A Nanobody Against the DUF3783 Domain-Containing Protein of Acetoanaerobium

The target was a DUF3783 domain-containing protein from Acetoanaerobium, and the binder was a nanobody, a single antibody domain that grips mainly through its three CDR loops. The site posed a mixed chemical problem. One target helix carried the acidic residues E111, E114 and E115, with Y118, M119 and M123 further along. Beside it ran a strand, T93 to A95, with polar backbone to satisfy. Nearby lay the basic residues K84 and R90, the acidic E89, and a small patch formed by G73, I76 and N77. A binder had to match charge with opposite charge while covering the greasy surface between. Nothing was measured in the laboratory: structures and effects on binding alike were computed by models.

Target sequence: MEKIILYGLNDERTKQIHELLNNHGFENIKFISNEMSNCITGFLHDLDGYTPDRKDGVKAPEIEFMMISGFDGERINQLVSAFKTNQIERPVTSALTPSNKDWIFADLVNEVYEEHLYMTSQMNNQK

Starting nanobody sequence: QVQLVESGGGLVQAGGSLRLSCAASGRTYRVYAMGWFRQAPGKERESVAAIGWYGGKTHYADSVKGRFTISRDNSKNTVYLQMNSLKPEDTAVYYCAASLSLSRDIQELYDYWGQGTQVTVSS

Predicted structure:
């Protein structure tokens, strides 16, 4: 079963992307609030055996993030093409894997964010 | 929005070395990862190596680990693939690709692709 998890979108982007995805035959879409971002990733993807456990004190930054599960390569191509042909900027995207399904979702989002911060600091050689 | 140009392919004897280059231009500030993929005749394209555009974290296919090294020159927006101890099974068209995604080994999540450069390893 295909699933798309979206996080960090403002209202305009939410409407834009939701309409894009629906118009291109993508139906299982879940929008994650910051409040829900401290849940286990597998739970947010509705995987069997996961509970709504949360990690207290974890906050995700406000950046756009899209996570997908249950897609084959043809469907990933169609998803990417939908954004590209409609000139809609695609959020940073990750696929669900055996290893990341057990992560707190916010930790995945923070990894994306800190990669950008780390590289900017390294390029400037200032800390 | 991002343009990629590969160079450095060619014919080499088994056990030899080649260095591939991929120059990136355009709006590169949104790129998360650069990767090398390869496609041998009659086979599907496969991931070879990837590097984080900003942080330098690397990923390698098991078949090339220890023989290939991916690196980046920040000042030139260029990514390299150093290929050592080449084998005939490394013969393929090698593609440079850039991604706006974390999933570095999933070719469908790479948004920009070069035209490819041929590597031929003779026995």

Residues are numbered sequentially along each chain, not by an antibody scheme. In the starting model, CDR1 placed R30 against the target's E89 and Y32 against V92 and H116. In CDR2, K57 formed a salt bridge with E111. CDR3 did most of the work: L102 paired with the T93 strand, E108 covered the G73 patch, and S101 and D111 engaged R90.

Trial 1. Two CDR3 mutations, L102M and E108Y, were made together. It would seem that the pair left predicted affinity for the target lower, so the starting design remained the best so far. The binder's L102 had shared a backbone hydrogen bond with T93 and lain against S94 and V112, while E108 had covered G73, I76 and N77. The model gave no reliable placement for M102 or Y108, so the contacts could not explain the loss or divide it between the two mutations.

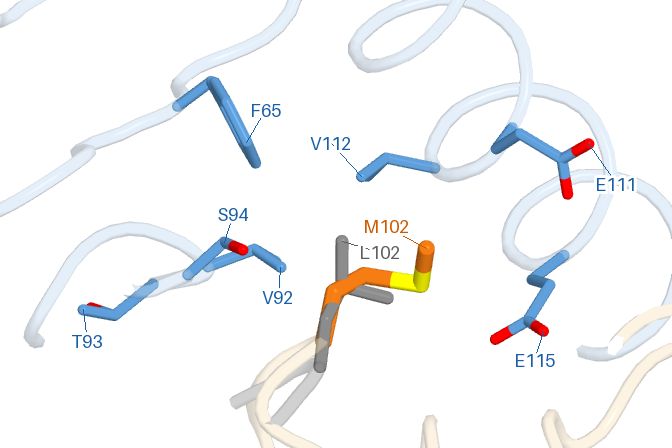
Close-up of L102M, with the old side chain in gray, the new one in orange and target residues including T93, S94 and V112 in blue. Only one of the repeated predictions is pictured each time, with dashes for its possible hydrogen bonds; a bond that most other predictions lack is treated as absent in the text.

Trial 2. L102R was made alone, putting a long, positively charged side chain where leucine had been. In the presence of L102R, predicted binding to the target appeared diminished, and the mutation was not kept. Leucine's contacts with T93, S94 and V112 were the ones at stake. Because arginine's placement was again unreliable, no new contact could be read from the model, and the cause stayed open.

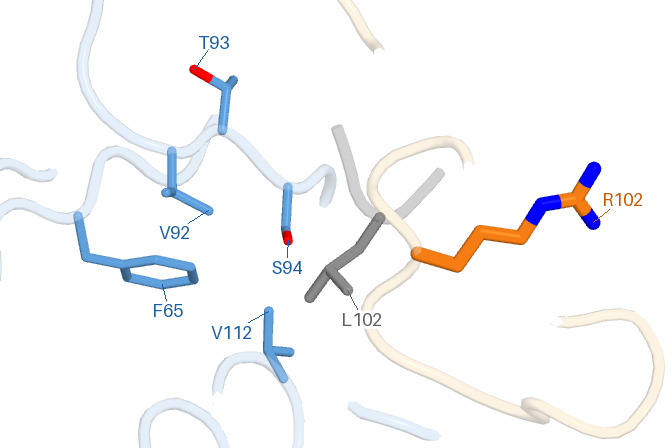
Close-up of L102R, with target residues F65, V92, T93, S94 and V112.

Trial 3. A33V in CDR1 and G55R in CDR2 were made together. Set against the best design so far, the double variant was predicted to be superior in binding, and it became the new best. Residue 33 had no steady contact with the target before or after. G55 had offered only a backbone hydrogen bond to E115; R55 instead formed a salt bridge with E114, while the binder's K57 lost its own with E111. A positive charge facing an acidic helix plausibly helped, although A33V was never separated from it.

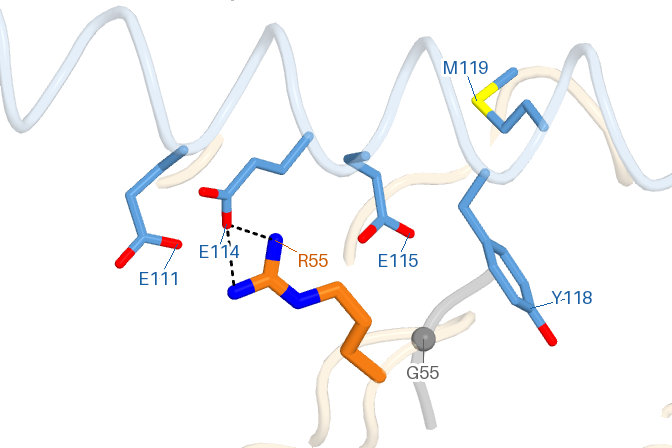
Close-up of G55R, with target residues E111, E114, E115, Y118 and M119.

Trial 4. L102R was made again, now in the design carrying V33 and R55. Annotation for L102R in this setting: predicted affinity-enhancing, and it was carried forward. L102 had rested on F65, V92 and V112 and paired through its backbone with T93. R102 kept that pairing and the contacts with V92 and V112, then added a hydrogen bond to S94 and salt bridges with E111 and E115. The new charge pairs probably account for the gain. The same mutation had looked unfavorable in trial 2, so its predicted value depended on the surrounding design.

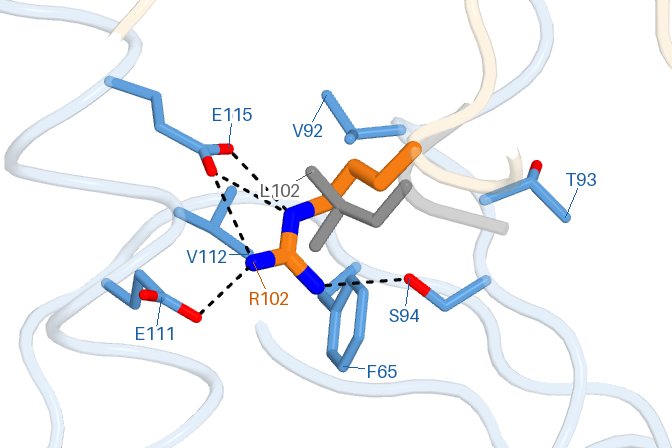
Close-up of L102R in the newer design, with target residues including T93, S94, E111 and E115.

Trial 5. Y29D in CDR1 and S103D in CDR3 were made together. It would seem that this pair left predicted affinity for the target higher, and both mutations were kept. Residue 29 touched M123 as tyrosine and still did so as aspartate. S103 had bonded to the backbone of A95; D103 kept that bond and also lay against S94 and A95. The fuller contact at 103 may have contributed, but the two changes were not isolated.

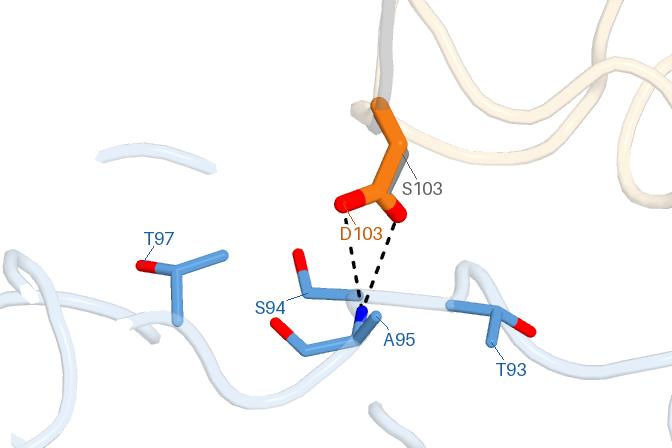
Close-up of S103D, with target residues T93, S94, A95 and T97.

Trial 6. D29Y, which restored the original CDR1 tyrosine, was combined with E108T in CDR3. In the presence of D29Y and E108T, predicted binding to the target appeared greatly diminished, and neither was kept. Yet the listed contacts did not change: residue 29 still met M123, and residue 108 still met G73, I76 and N77. Both mutations removed a negative charge from the binder, but the contacts did not show why that should matter so much.

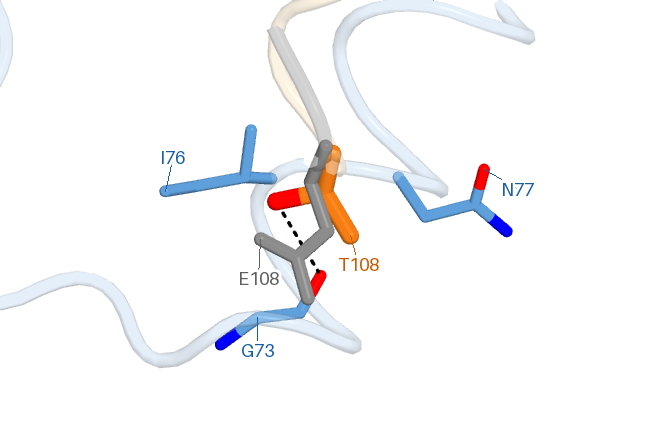
Close-up of E108T, with target residues G73, I76 and N77.

Trial 7. Y54F was made alone in CDR2, removing a single hydroxyl group. Set against the best design so far, the Y54F variant was predicted to be inferior in binding, and tyrosine stayed. Both Y54 and F54 lay against E114, E115 and Y118. Since no hydrogen bond from the hydroxyl had been seen, the contacts left the result unexplained.

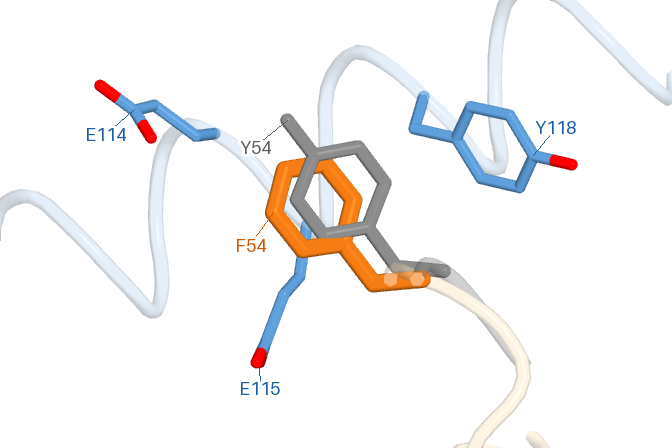
Close-up of Y54F, with target residues E114, E115 and Y118.

Trial 8. Y32M in CDR1 was paired with Y112L near the end of CDR3. Annotation for Y32M with Y112L: strongly affinity-reducing, by prediction, and both were dropped. Y32 had rested on V92 and E115, while Y112 had only grazed K84. In the new model the nanobody sat differently on the target: M32 met L108 and E111, and L112 had no steady contact. The loss of the original binding arrangement could explain the drop, but not which mutation caused it.

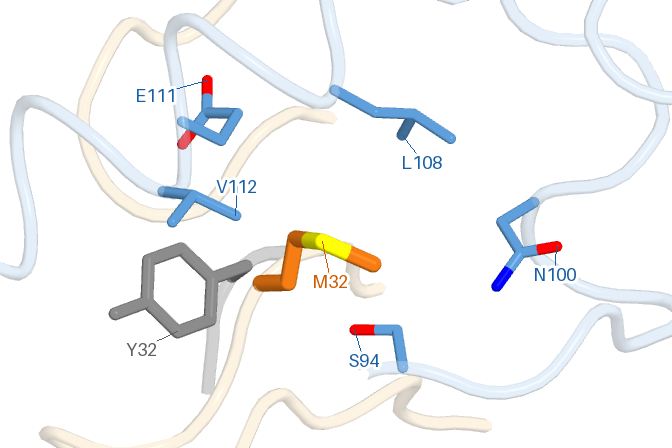
Close-up of Y32M, with the old binder laid onto the new pose and target residues including S94, L108, E111 and V112.

Trial 9. Y112K was made alone, exchanging an aromatic ring for a positive charge. It would seem that Y112K left predicted affinity for the target far lower, and it was not kept. The slight touch on K84 vanished and the whole pose shifted. The binder's R27 and R30 both lost their salt bridges with E89, outweighing some new packing by R55, I106 and L109. Placing lysine near the target's K84 set like charges close together, a plausible part of the problem.

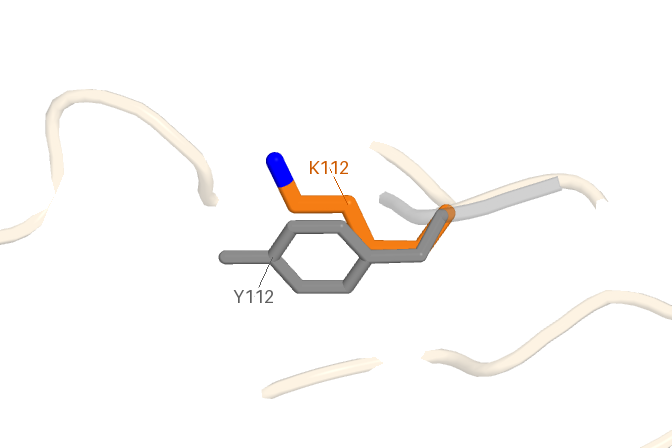
Close-up of Y112K, with the old binder laid onto the new pose and no target residue near enough to be drawn.

Trial 10. Y54L in CDR2 was combined with D103S and Y112W in CDR3. In the presence of these three mutations, predicted binding to the target appeared greatly diminished, and the best design so far was unchanged. L54 still met E114, E115 and Y118. S103 kept its bond to the backbone of A95 but lost the packing on S94 and A95, and W112 had no steady contact. Elsewhere, S101 lost its hydrogen bond to R90. Poorer contact around the strand and R90 fits the result, though no single mutation can be blamed.

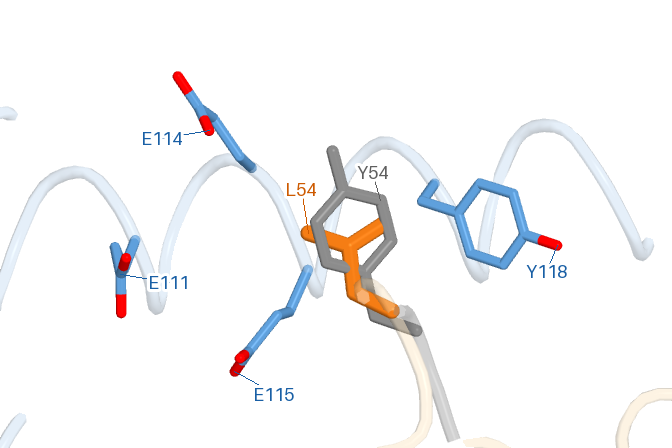
Close-up of Y54L, with target residues E111, E114, E115 and Y118.

Trial 11. D29T in CDR1 and D103Y in CDR3 were made together. Set against the best design so far, this variant was predicted to be far inferior in binding, and both aspartates were retained. D29 had touched M123, and D103 had held the backbone of A95 while resting on S94. Neither replacement was placed reliably, so the model offered no contact-based reason.

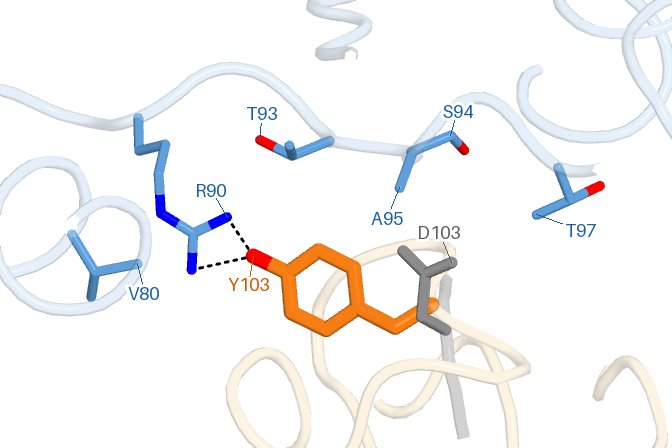
Close-up of D103Y, with target residues including R90, T93, S94 and A95.

Trial 12. L100R and E108Q were made together in CDR3. Annotation for L100R with E108Q: strongly affinity-reducing, by prediction, and neither was carried forward. L100 had only skimmed R90, V92 and T93. R100 gained a salt bridge with E89, a hydrogen bond to the backbone of R90 and a backbone pairing with T93, while Q108 kept glutamate's contacts. In exchange, R27 lost its salt bridge with E89, R30 its bond to the backbone of R90, and W53 its packing on M119. The new arginine may simply have displaced existing partners, so gaining contacts did not guarantee a better prediction.

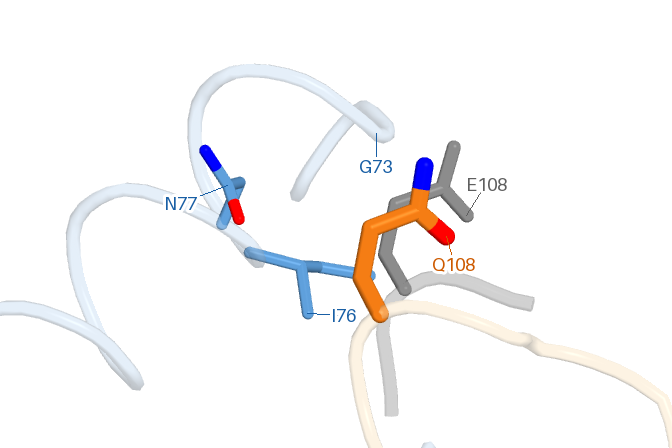
Close-up of E108Q, with target residues G73, I76 and N77.

Trial 13. Y32R in CDR1 was paired with R102H in CDR3. It would seem that the pair left predicted affinity for the target far lower, and neither was kept. Y32 had covered V92 and E115; R102 had joined the T93 strand to the acidic E111 and E115. The new side chains had no dependable placement. Histidine carries positive charge less reliably than arginine, which may have weakened the match to those acids, but the effect of Y32R was not separated.

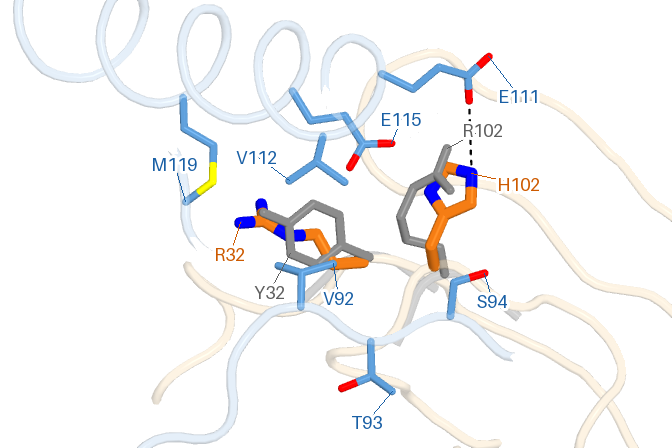
Close-up of R102H and Y32R, with target residues including V92, T93, E111 and E115.

Trial 14. D103N and I106V, both in CDR3, were made together. In the presence of D103N and I106V, predicted binding to the target appeared diminished, and the best design so far stood. N103 lost every steady contact that D103 had made with S94 and A95. V106, a smaller side chain, grazed I76 alone, where isoleucine had also brushed A95. The salt bridge between R27 and E89 disappeared too, as did the hydrogen bonds from R102 to S94 and from the backbone of D111 to K84. These combined losses are consistent with the weaker prediction.

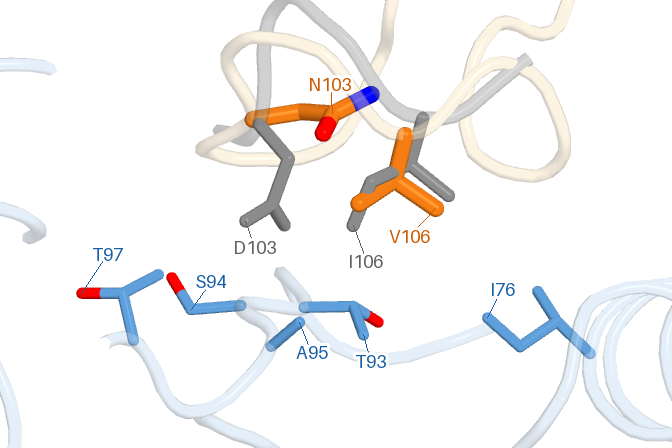
Close-up of D103N and I106V, with target residues including I76, S94 and A95.

Trial 15. V31I in CDR1, Y54A in CDR2 and L100E in CDR3 were made together. Set against the best design so far, the triple variant was predicted to be superior in binding, and all three mutations were carried forward. I31 lightly touched M119, where valine had made no steady contact. A54 kept E115 and Y118 but gave up E114, and E100 skimmed R90, V92 and T93 as leucine had. Meanwhile R55 gained packing on E111 and a salt bridge with E115, and N74 packed on Y118. The stronger charge pairing by R55 may explain the gain, but the credit cannot be divided among the three.

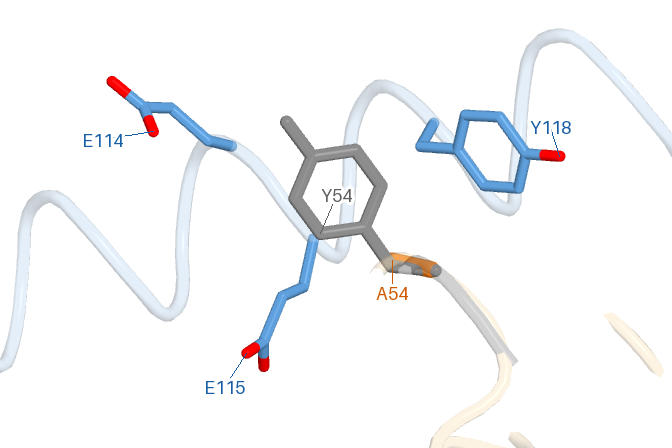
Close-up of Y54A, with target residues E114, E115 and Y118.

Trial 16. R55N in CDR2 was combined with R102L and D103N in CDR3. Annotation for the triple mutation: strongly affinity-reducing, by prediction, and none was kept. R55 had bridged to E111, E114 and E115, R102 to E111 and E115, and D103 had held the strand at A95. No replacement was placed reliably. Removing two positive charges that faced the acidic helix is a likely contributor.

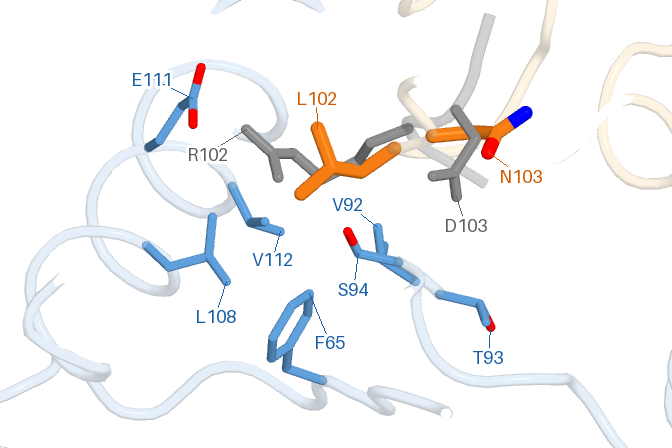
Close-up of R102L and D103N, with target residues including T93, S94, E111 and V112.

Trial 17. R55H in CDR2 and R102Y in CDR3 were made together. It would seem that the pair left predicted affinity for the target far lower, and the best design so far was retained. H55 packed on E114 and bonded to E115; Y102 kept the backbone pairing with T93 and gained a hydrogen bond to E111. Every salt bridge made by the two arginines was gone, however. Hydrogen bonds probably did not make up for the lost charge pairing.

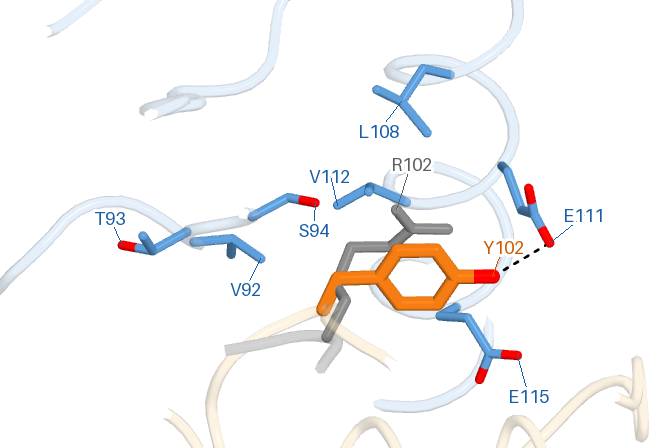
Close-up of R102Y, with target residues including T93, S94, E111 and E115.

The overall best was therefore the design from trial 15, predicted to bind far better than the starting nanobody. It carried Y29D, V31I, A33V, Y54A, G55R, L100E, L102R and S103D.

Final nanobody sequence: QVQLVESGGGLVQAGGSLRLSCAASGRTDRIYVMGWFRQAPGKERESVAAIGWARGKTHYADSVKGRFTISRDNSKNTVYLQMNSLKPEDTAVYYCAASESRDRDIQELYDYWGQGTQVTVSS

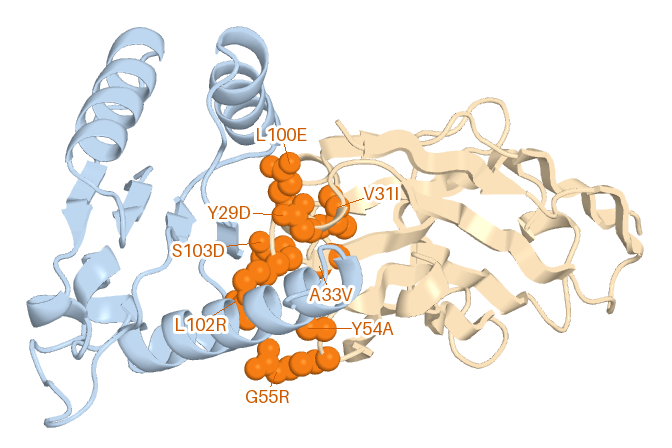
The whole final complex, with the target in pale blue, the binder in pale orange and the side chains that differ from the start as orange spheres.

What this target wants, as far as the predictions go, is positive charge against the helix bearing E111, E114 and E115. They favor arginine at binder positions 55 and 102; asparagine or histidine at 55, and leucine, histidine or tyrosine at 102, appeared only in combinations that fared far worse once both arginines were in place. Arginine at 102 was unfavorable in the starting design, so it should be judged in context. Along the strand, the predictions favor a small acidic residue at 103, able to reach the backbone of A95; serine, asparagine and tyrosine there all accompanied losses. At the edges, they favor keeping R27 and R30 near E89, and S101 and D111 near R90. Glutamate at 108 and tyrosine at 32 are best left alone, though their replacements were tested only alongside other changes. At 54, phenylalanine alone was worse than tyrosine, while alanine was accepted within a favorable trio, so that lesson remains unsettled. Lysine at 112, close to K84, is the clearest change to avoid, since it was tested alone and fared far worse. Above all, the predictions favor protecting the established pose: new contacts were of little use when they cost the binder its existing charge pairs.